Client: The surface this nanobody covers is a patch of helices, strands and loops on a FabA-like domain-containing protein from Methylomagnum ishizawai.

Target sequence, possibly a single domain: MEFTIPQQHPALAGHFPGRPIVPGVVVLDEVLALLARIEPARRVSGIVSAKFTGILAPGEACRVEFEPRADGGVRFICVAAGRPIASGLLALLPP

Starting nanobody: QVKLEESGGGSVQAGGSLRLSCAASGHIFSIYLMGWFRQVPGKEREGVARILSRSGSTWYADSVRDRFTISQDNAKNTVYLQMNSLKLEDTAIYYCTLIGDLPYYDGEIFQVWGQGTQVTVSS

The predicted pose of the binder on its target:
Amino acid sequence: MEFTIPQQHPALAGHFPGRPIVPGVVVLDEVLALLARIEPARRVSGIVSAKFTGILAPGEACRVEFEPRADGGVRFICVAAGRPIASGLLALLPP
Amino acid sequence: QVKLEESGGGSVQAGGSLRLSCAASGHIFSIYLMGWFRQVPGKEREGVARILSRSGSTWYADSVRDRFTISQDNAKNTVYLQMNSLKLEDTAIYYCTLIGDLPYYDGEIFQVWGQGTQVTVSS
């Protein structure tokens, strides 16, 4: 699954003038939205952790991979053009 | 430091309405997610609704879509959850949360929770 944040996105206004970057919470919001589309019967019970390790530019495609965990949660990994952007662990309710 | 203070909970008959408020105080990030999780005692909590600051983009759990509305008043750093057509299964403790980025690269999210407010729906 992929997402892209357009340059006109309202969350980008005033965020580092001259060097627009996608804020980490915007990436997290998109990850949660993609998960809800892929697994609409699963409900998130918490964000166990999230780490933002790379810069995502507006217009740049960000690929999100979800890895199931033995405890029933999911790990997410975001990569853009081979660069790690973000990763974390989401707690999910059982189906 | 960011603190969240929830209010507006209480008891209501099925079909009724309640409005929750969550006021943030302290250092407020320029971009943040705010929203609610709810928890029935003895069970894990679940996400209910969230709103992204600045954009106003919202998300709702399927169980509350079209009945609950999240909104924000940025001048007051406050988020509201309007809960209409309440059902018995909406009975829970509702926790407000805020997630923000630290501007100086610690690499991890900042997340804080409110104290929780009880919503009880009776027949």

How do they meet?

Consultant: The binder's CDR1 and CDR2 lie over the target's helical residues, including P10, A11, V25, V26 and D29. Its CDR3 reaches target G24, A50 and F52, while its framework covers target R43 to G46. Numbering is sequential along each chain, not an antibody scheme, and mutations are always in the binder. All structures and binding effects here are computed, not measured.

Client: What does L33I/G100V do?

Consultant: Predicted binding is improved, making this the best design so far. In CDR1, I33 keeps leucine's contacts with target V25 and D29 but loses L28, as does binder I99. Position 100 in CDR3 only grazes target V25 either way. Both new side chains are beta-branched and might stiffen their loops, but the contacts don't explain the gain.

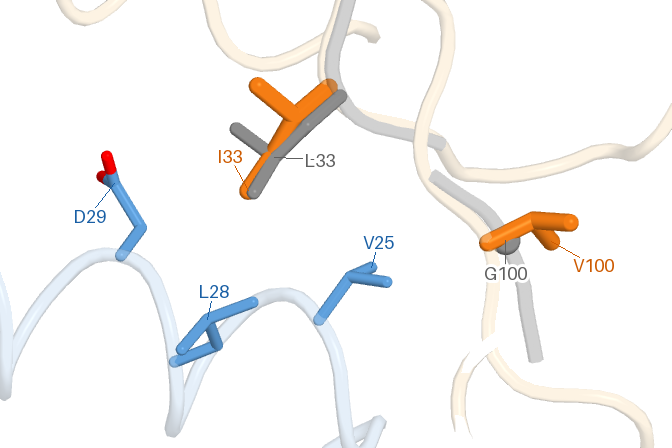
L33I/G100V near target V25, L28 and D29, with old side chains gray, new ones orange and target residues blue. Each close-up shows one of several predicted models, with close polar atoms joined by dashes; only those that persist from model to model count as bonds in the text.

Client: Building on that, what about R54N/D101E/E108G?

Consultant: This candidate is predicted to be damaging. In CDR2, N54 trades arginine's hydrogen bond to the target's A13 backbone for packing on A11. The longer E101 still bonds to the target's G24 backbone but no longer to V25, and G108 has no side chain to rest on target K51. Any of these losses could contribute.

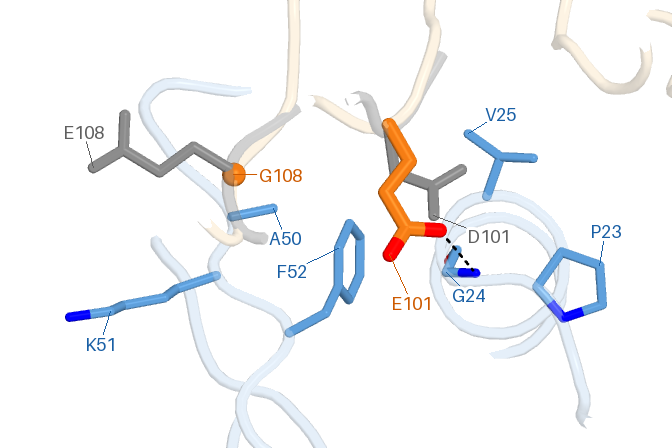
D101E/E108G with target G24, V25, K51 and F52.

Client: And D101N/D106E?

Consultant: Predicted binding is improved, and both mutations carry forward. N101 gives up aspartate's hydrogen bonds to the target backbone but still packs on G24 and F52, which E106 merely brushes. Nearby, binder Y104 gains packing on target H15 and a backbone bond with G24, and binder Y105 settles on target F16. CDR3 may be trading one anchor for broader aromatic contact.

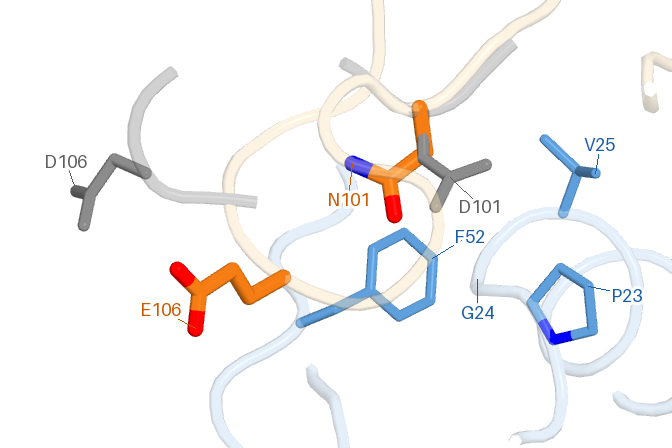
D101N/D106E beside target P23, G24, V25 and F52.

Client: How does I99Y/Y104L/E106Y compare?

Consultant: It reduces predicted binding. Y99 now packs on target I47, while binder I109 shifts from that residue to L28, and Y106 reaches target T53. L104 keeps the backbone bond with target G24 but loses tyrosine's contact with H15. The added packing apparently doesn't make up for what is displaced.

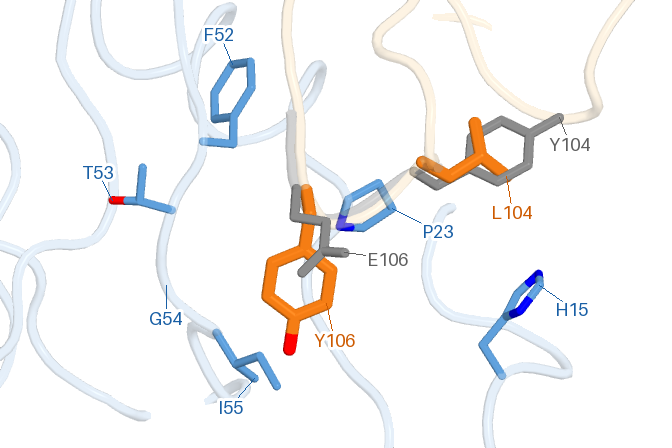
Y104L/E106Y with target H15, P23, F52 and T53.

Client: What happens with L52G/E108F?

Consultant: Predicted binding is sharply reduced, and no reliable complex emerges. Binder L52 normally rests on target V26, and E108 on target K51. Glycine removes a hydrophobic contact, while phenylalanine removes a charge suited to lysine, so either could matter.

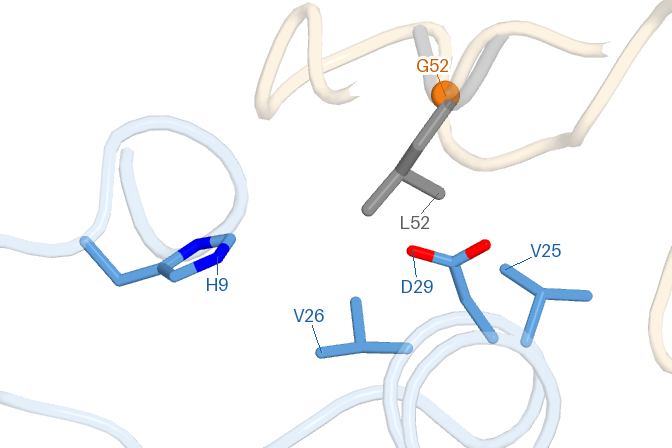
L52G laid onto the earlier pose, near target V25, V26 and D29.

Client: And L52F/I109L?

Consultant: The pair is predicted to be severely damaging, leaving the binder's placement uncertain. Both side chains stay hydrophobic, but their shapes change. A ring may crowd target V26, and leucine may fit poorly where I109 lies against target I47, A50 and F52.

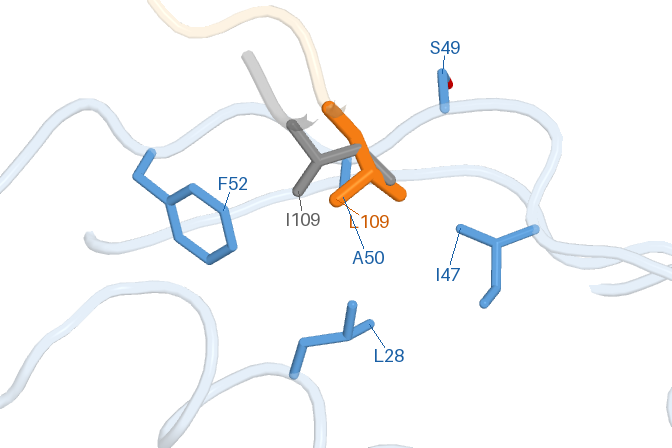
I109L laid onto the earlier pose, with target I47, A50 and F52.

Client: What about E106I/I109Y?

Consultant: Predicted binding is greatly reduced. I106 finds target I55. Y109 keeps the backbone bond with target A50 and adds a hydrogen bond to the I47 backbone, but packs on S49 in place of F52. Binder F37 also leaves target G46. Although binder N101 gains hydrogen bonds too, the disturbed packing along the target's strands may matter more.

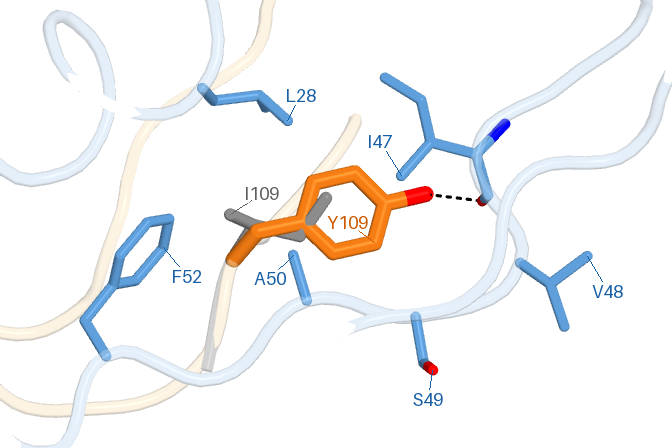
I109Y among target I47, S49, A50 and F52.

Client: How does L52I/S55N/G107R fare?

Consultant: It is predicted to be very damaging, with no trustworthy binding arrangement. The original residues touch target V26, P10 and F52, respectively, with G107 bonding backbone to backbone. Isoleucine moves a branch, asparagine adds bulk and arginine restricts a flexible glycine position, but their effects can't be separated.

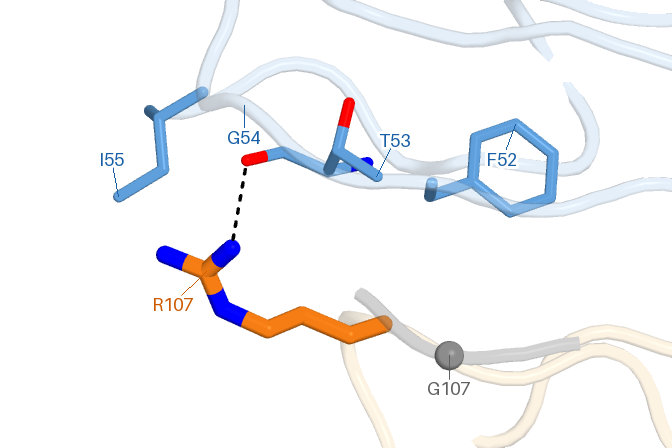
G107R near target F52, T53, G54 and I55.

Client: What of R50M/S55G/V100G?

Consultant: This one is predicted to be advantageous and becomes the best design so far. In CDR2, M50 surrenders arginine's salt bridge and hydrogen bond with target D29, keeps L32 and gains I47. Methionine plausibly suits those hydrophobic neighbours. G55 eases away from target P10, which binder R54 now packs on, and position 100 returns to glycine, still skimming target V25. Binder I31 and I33 also gain target V26 and L28, respectively. The credit belongs to the set.

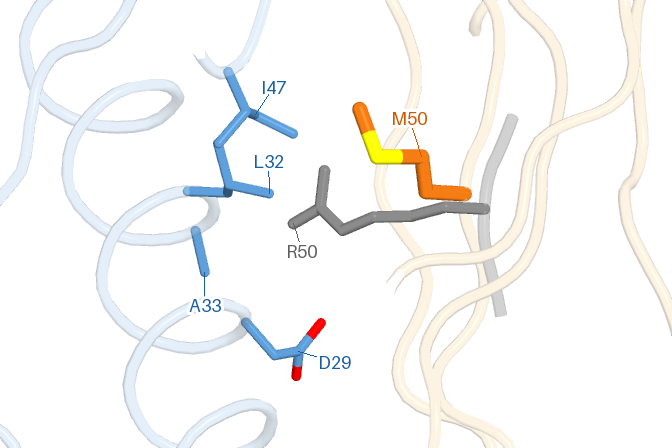
R50M with target D29, L32, A33 and I47.

Client: From there, what does R54L/G55D do?

Consultant: Predicted binding is heavily reduced, and the complex can't be modelled with confidence. R54 lies across target P10 and A11, with G55 just beside P10. Losing arginine's reach, or placing an acid next to that proline, could unsettle the CDR2 tip.

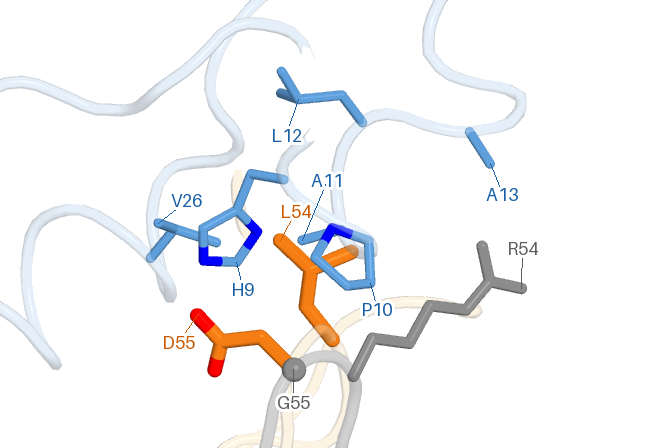
R54L/G55D laid onto the earlier pose, near target P10, A11 and A13.

Client: And L52F/W59L?

Consultant: It is predicted to be highly damaging, with no dependable pose. Binder L52 now sits against target V26 and D29, while W59 covers target L32 and V44. Enlarging the first may cause crowding, and shrinking the second may leave hydrophobic surface uncovered.

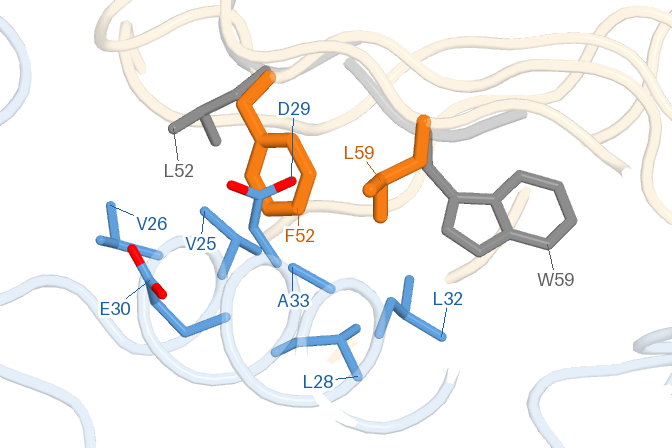
L52F/W59L laid onto the earlier pose, with target V26, D29 and L32.

Client: What about L52N/Y104G/G107V?

Consultant: Predicted binding is drastically reduced, and the placement is unresolved. N52 brings a polar group toward target V26, G104 removes the ring covering target H15 and P23, and V107 constrains the backbone that pairs with target F52. Every replacement for binder L52 has fared badly, suggesting a close fit, though each comes with other mutations.

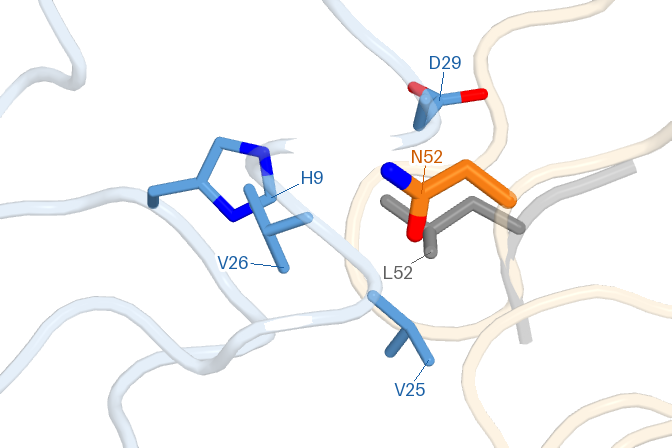
L52N laid onto the earlier pose, near target V25, V26 and D29.

Client: How about I33M/E108L/Q111Y?

Consultant: The combination is predicted to be strongly damaging and yields no convincing complex. Flexible methionine may not reproduce I33's fit on target V25, L28 and D29. L108 removes the acid beside target K51, and Y111 adds bulk where glutamine hardly meets target I47. The cause remains open.

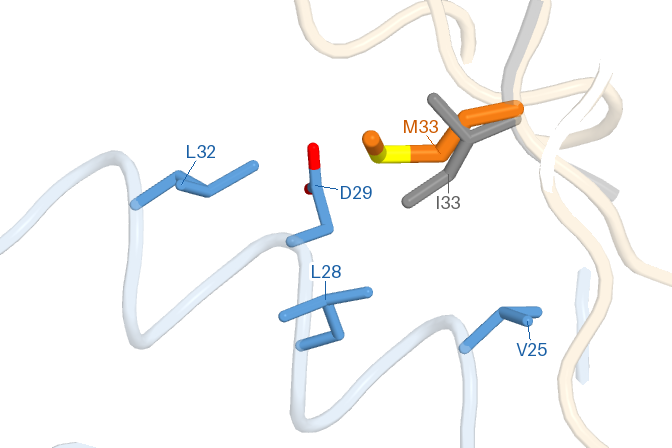
I33M laid onto the earlier pose, with target V25, L28, D29 and L32.

Client: And R54F/G107I?

Consultant: Predicted binding is much reduced. F54 holds target P10 but loses A11, while I107 preserves the backbone bond with target F52, so that bond can survive without glycine. Elsewhere, binder I31 moves from target V26 to H15, and binder M50 and Y104 lose target L32 and H15, respectively. The cost may come from this wider shift.

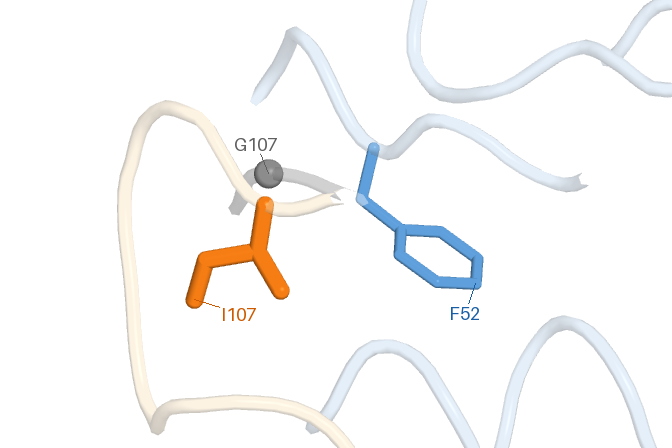
G107I beside target F52.

Client: What does Y104D/Y105N do?

Consultant: It is predicted to be severely damaging. Y104's packing on target H15 and P23 disappears, along with its backbone bond to G24. N105 leaves target F16 and I21 and only skims F52 and G54. Small polar side chains seem unable to replace two broad rings on this largely hydrophobic patch.

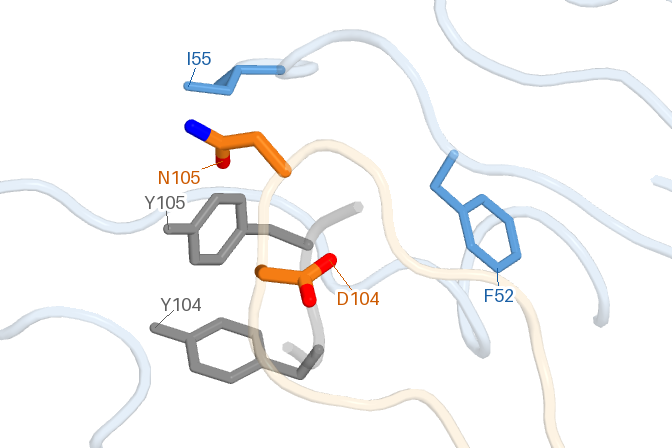
Y104D/Y105N near target F52 and I55, with the old binder laid onto the new pose.

Client: And R54G/Y105G?

Consultant: Predicted binding is reduced. G54 retains only a faint touch on target P10 and A11, and G105 abandons target F16 and I21. Binder Y104, although unmutated, also loses target H15 and its bond with G24, suggesting that Y105 helps hold its neighbour in place.

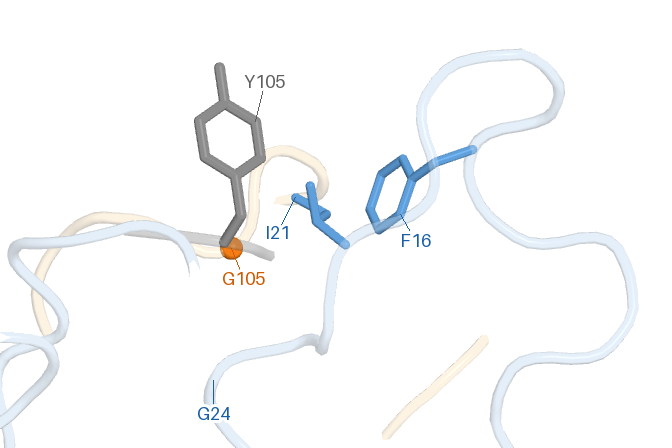
Y105G with target F16, I21 and G24.

Client: What about R54E/E108D?

Consultant: There is a large reduction in predicted binding. E54 reverses the charge and keeps target A11 but not P10. D108 stays acidic yet scarcely reaches target K51, so length may matter there as well as charge. Binder M50 and W59 also lose target L32, and binder I31 loses target V26.

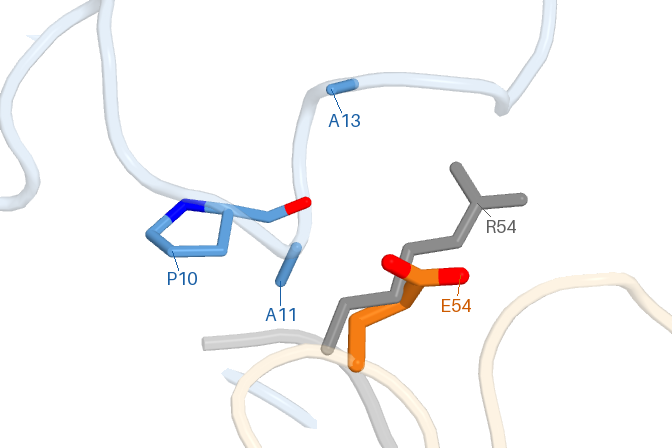
R54E near target P10, A11 and A13.

Client: How does Y105T/E106D fare?

Consultant: It is predicted to be very damaging. T105 has no lasting contact where tyrosine covers target F16 and I21, while D106 brushes target F52 much as glutamate does. Binder Y104 again loses target H15 and G24, which points toward the missing ring at 105 without isolating it.

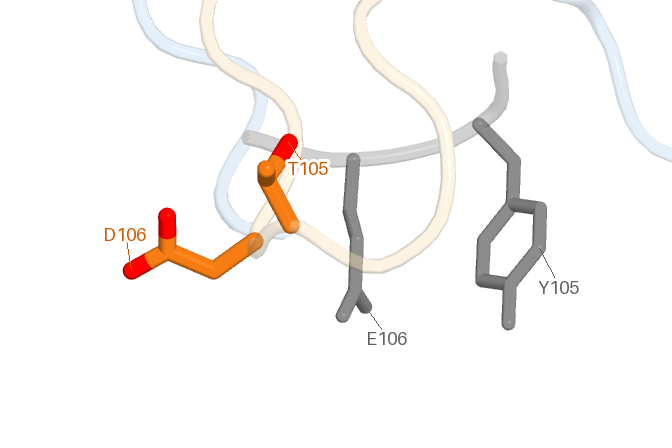
Y105T/E106D, with the old binder laid onto the new pose and no target residue close enough to draw.

Client: And Y32V/S57H/I99V?

Consultant: These are predicted to be tolerated, with binding about unchanged, and aren't kept. Binder positions 32 and 99 remain marginal contacts. H57 bonds to target D29 through its backbone, adds a hydrogen bond to E30 and packs on A33. However, binder E46 loses its salt bridge with target R43, and binder I31 and R54 lose some packing, so gains and losses may cancel.

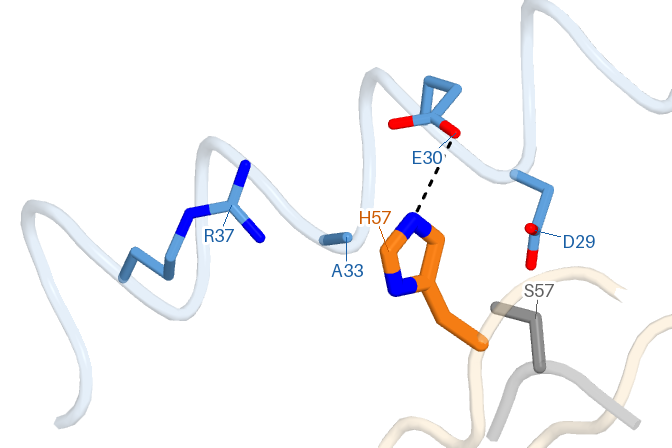
S57H with target D29, E30 and A33.

Client: Which design is best overall?

Consultant: The one carrying L33I/R50M/S55G/D101N/D106E. Its predicted binding is greatly improved over the start, and its interface is modelled confidently.

Final sequence: QVKLEESGGGSVQAGGSLRLSCAASGHIFSIYIMGWFRQVPGKEREGVAMILSRGGSTWYADSVRDRFTISQDNAKNTVYLQMNSLKLEDTAIYYCTLIGNLPYYEGEIFQVWGQGTQVTVSS

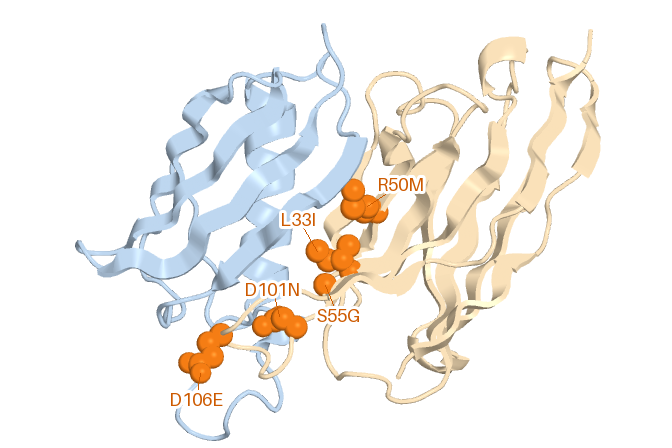
The final complex, with the target pale blue, the binder pale orange and side chains that differ from the start as orange spheres.

Client: So what does this target want from a binder?

Consultant: The predictions favor well-fitted hydrophobic side chains over the target's V25 to L32 stretch: binder I31, I33, M50, L52 and W59. The salt bridge to target D29 appears dispensable. At the CDR2 tip, they favor long R54 over target P10 and A11, with small G55 alongside.

In CDR3, they favor neutral N101 together with E106, and tyrosines at 104 and 105 covering target H15, P23, F16 and I21. Binder G107 and I109 pair with the target's backbone at F52 and A50, with E108 reaching target K51. The framework's contacts with target R43 to G46 persist, though untested by mutation.

Since mutations always come in groups, individual preferences are inferences. The predictions argue against reshaping binder L52 or I109, replacing R54, shrinking either tyrosine, enlarging G107, or gaining hydrogen bonds at the expense of existing packing.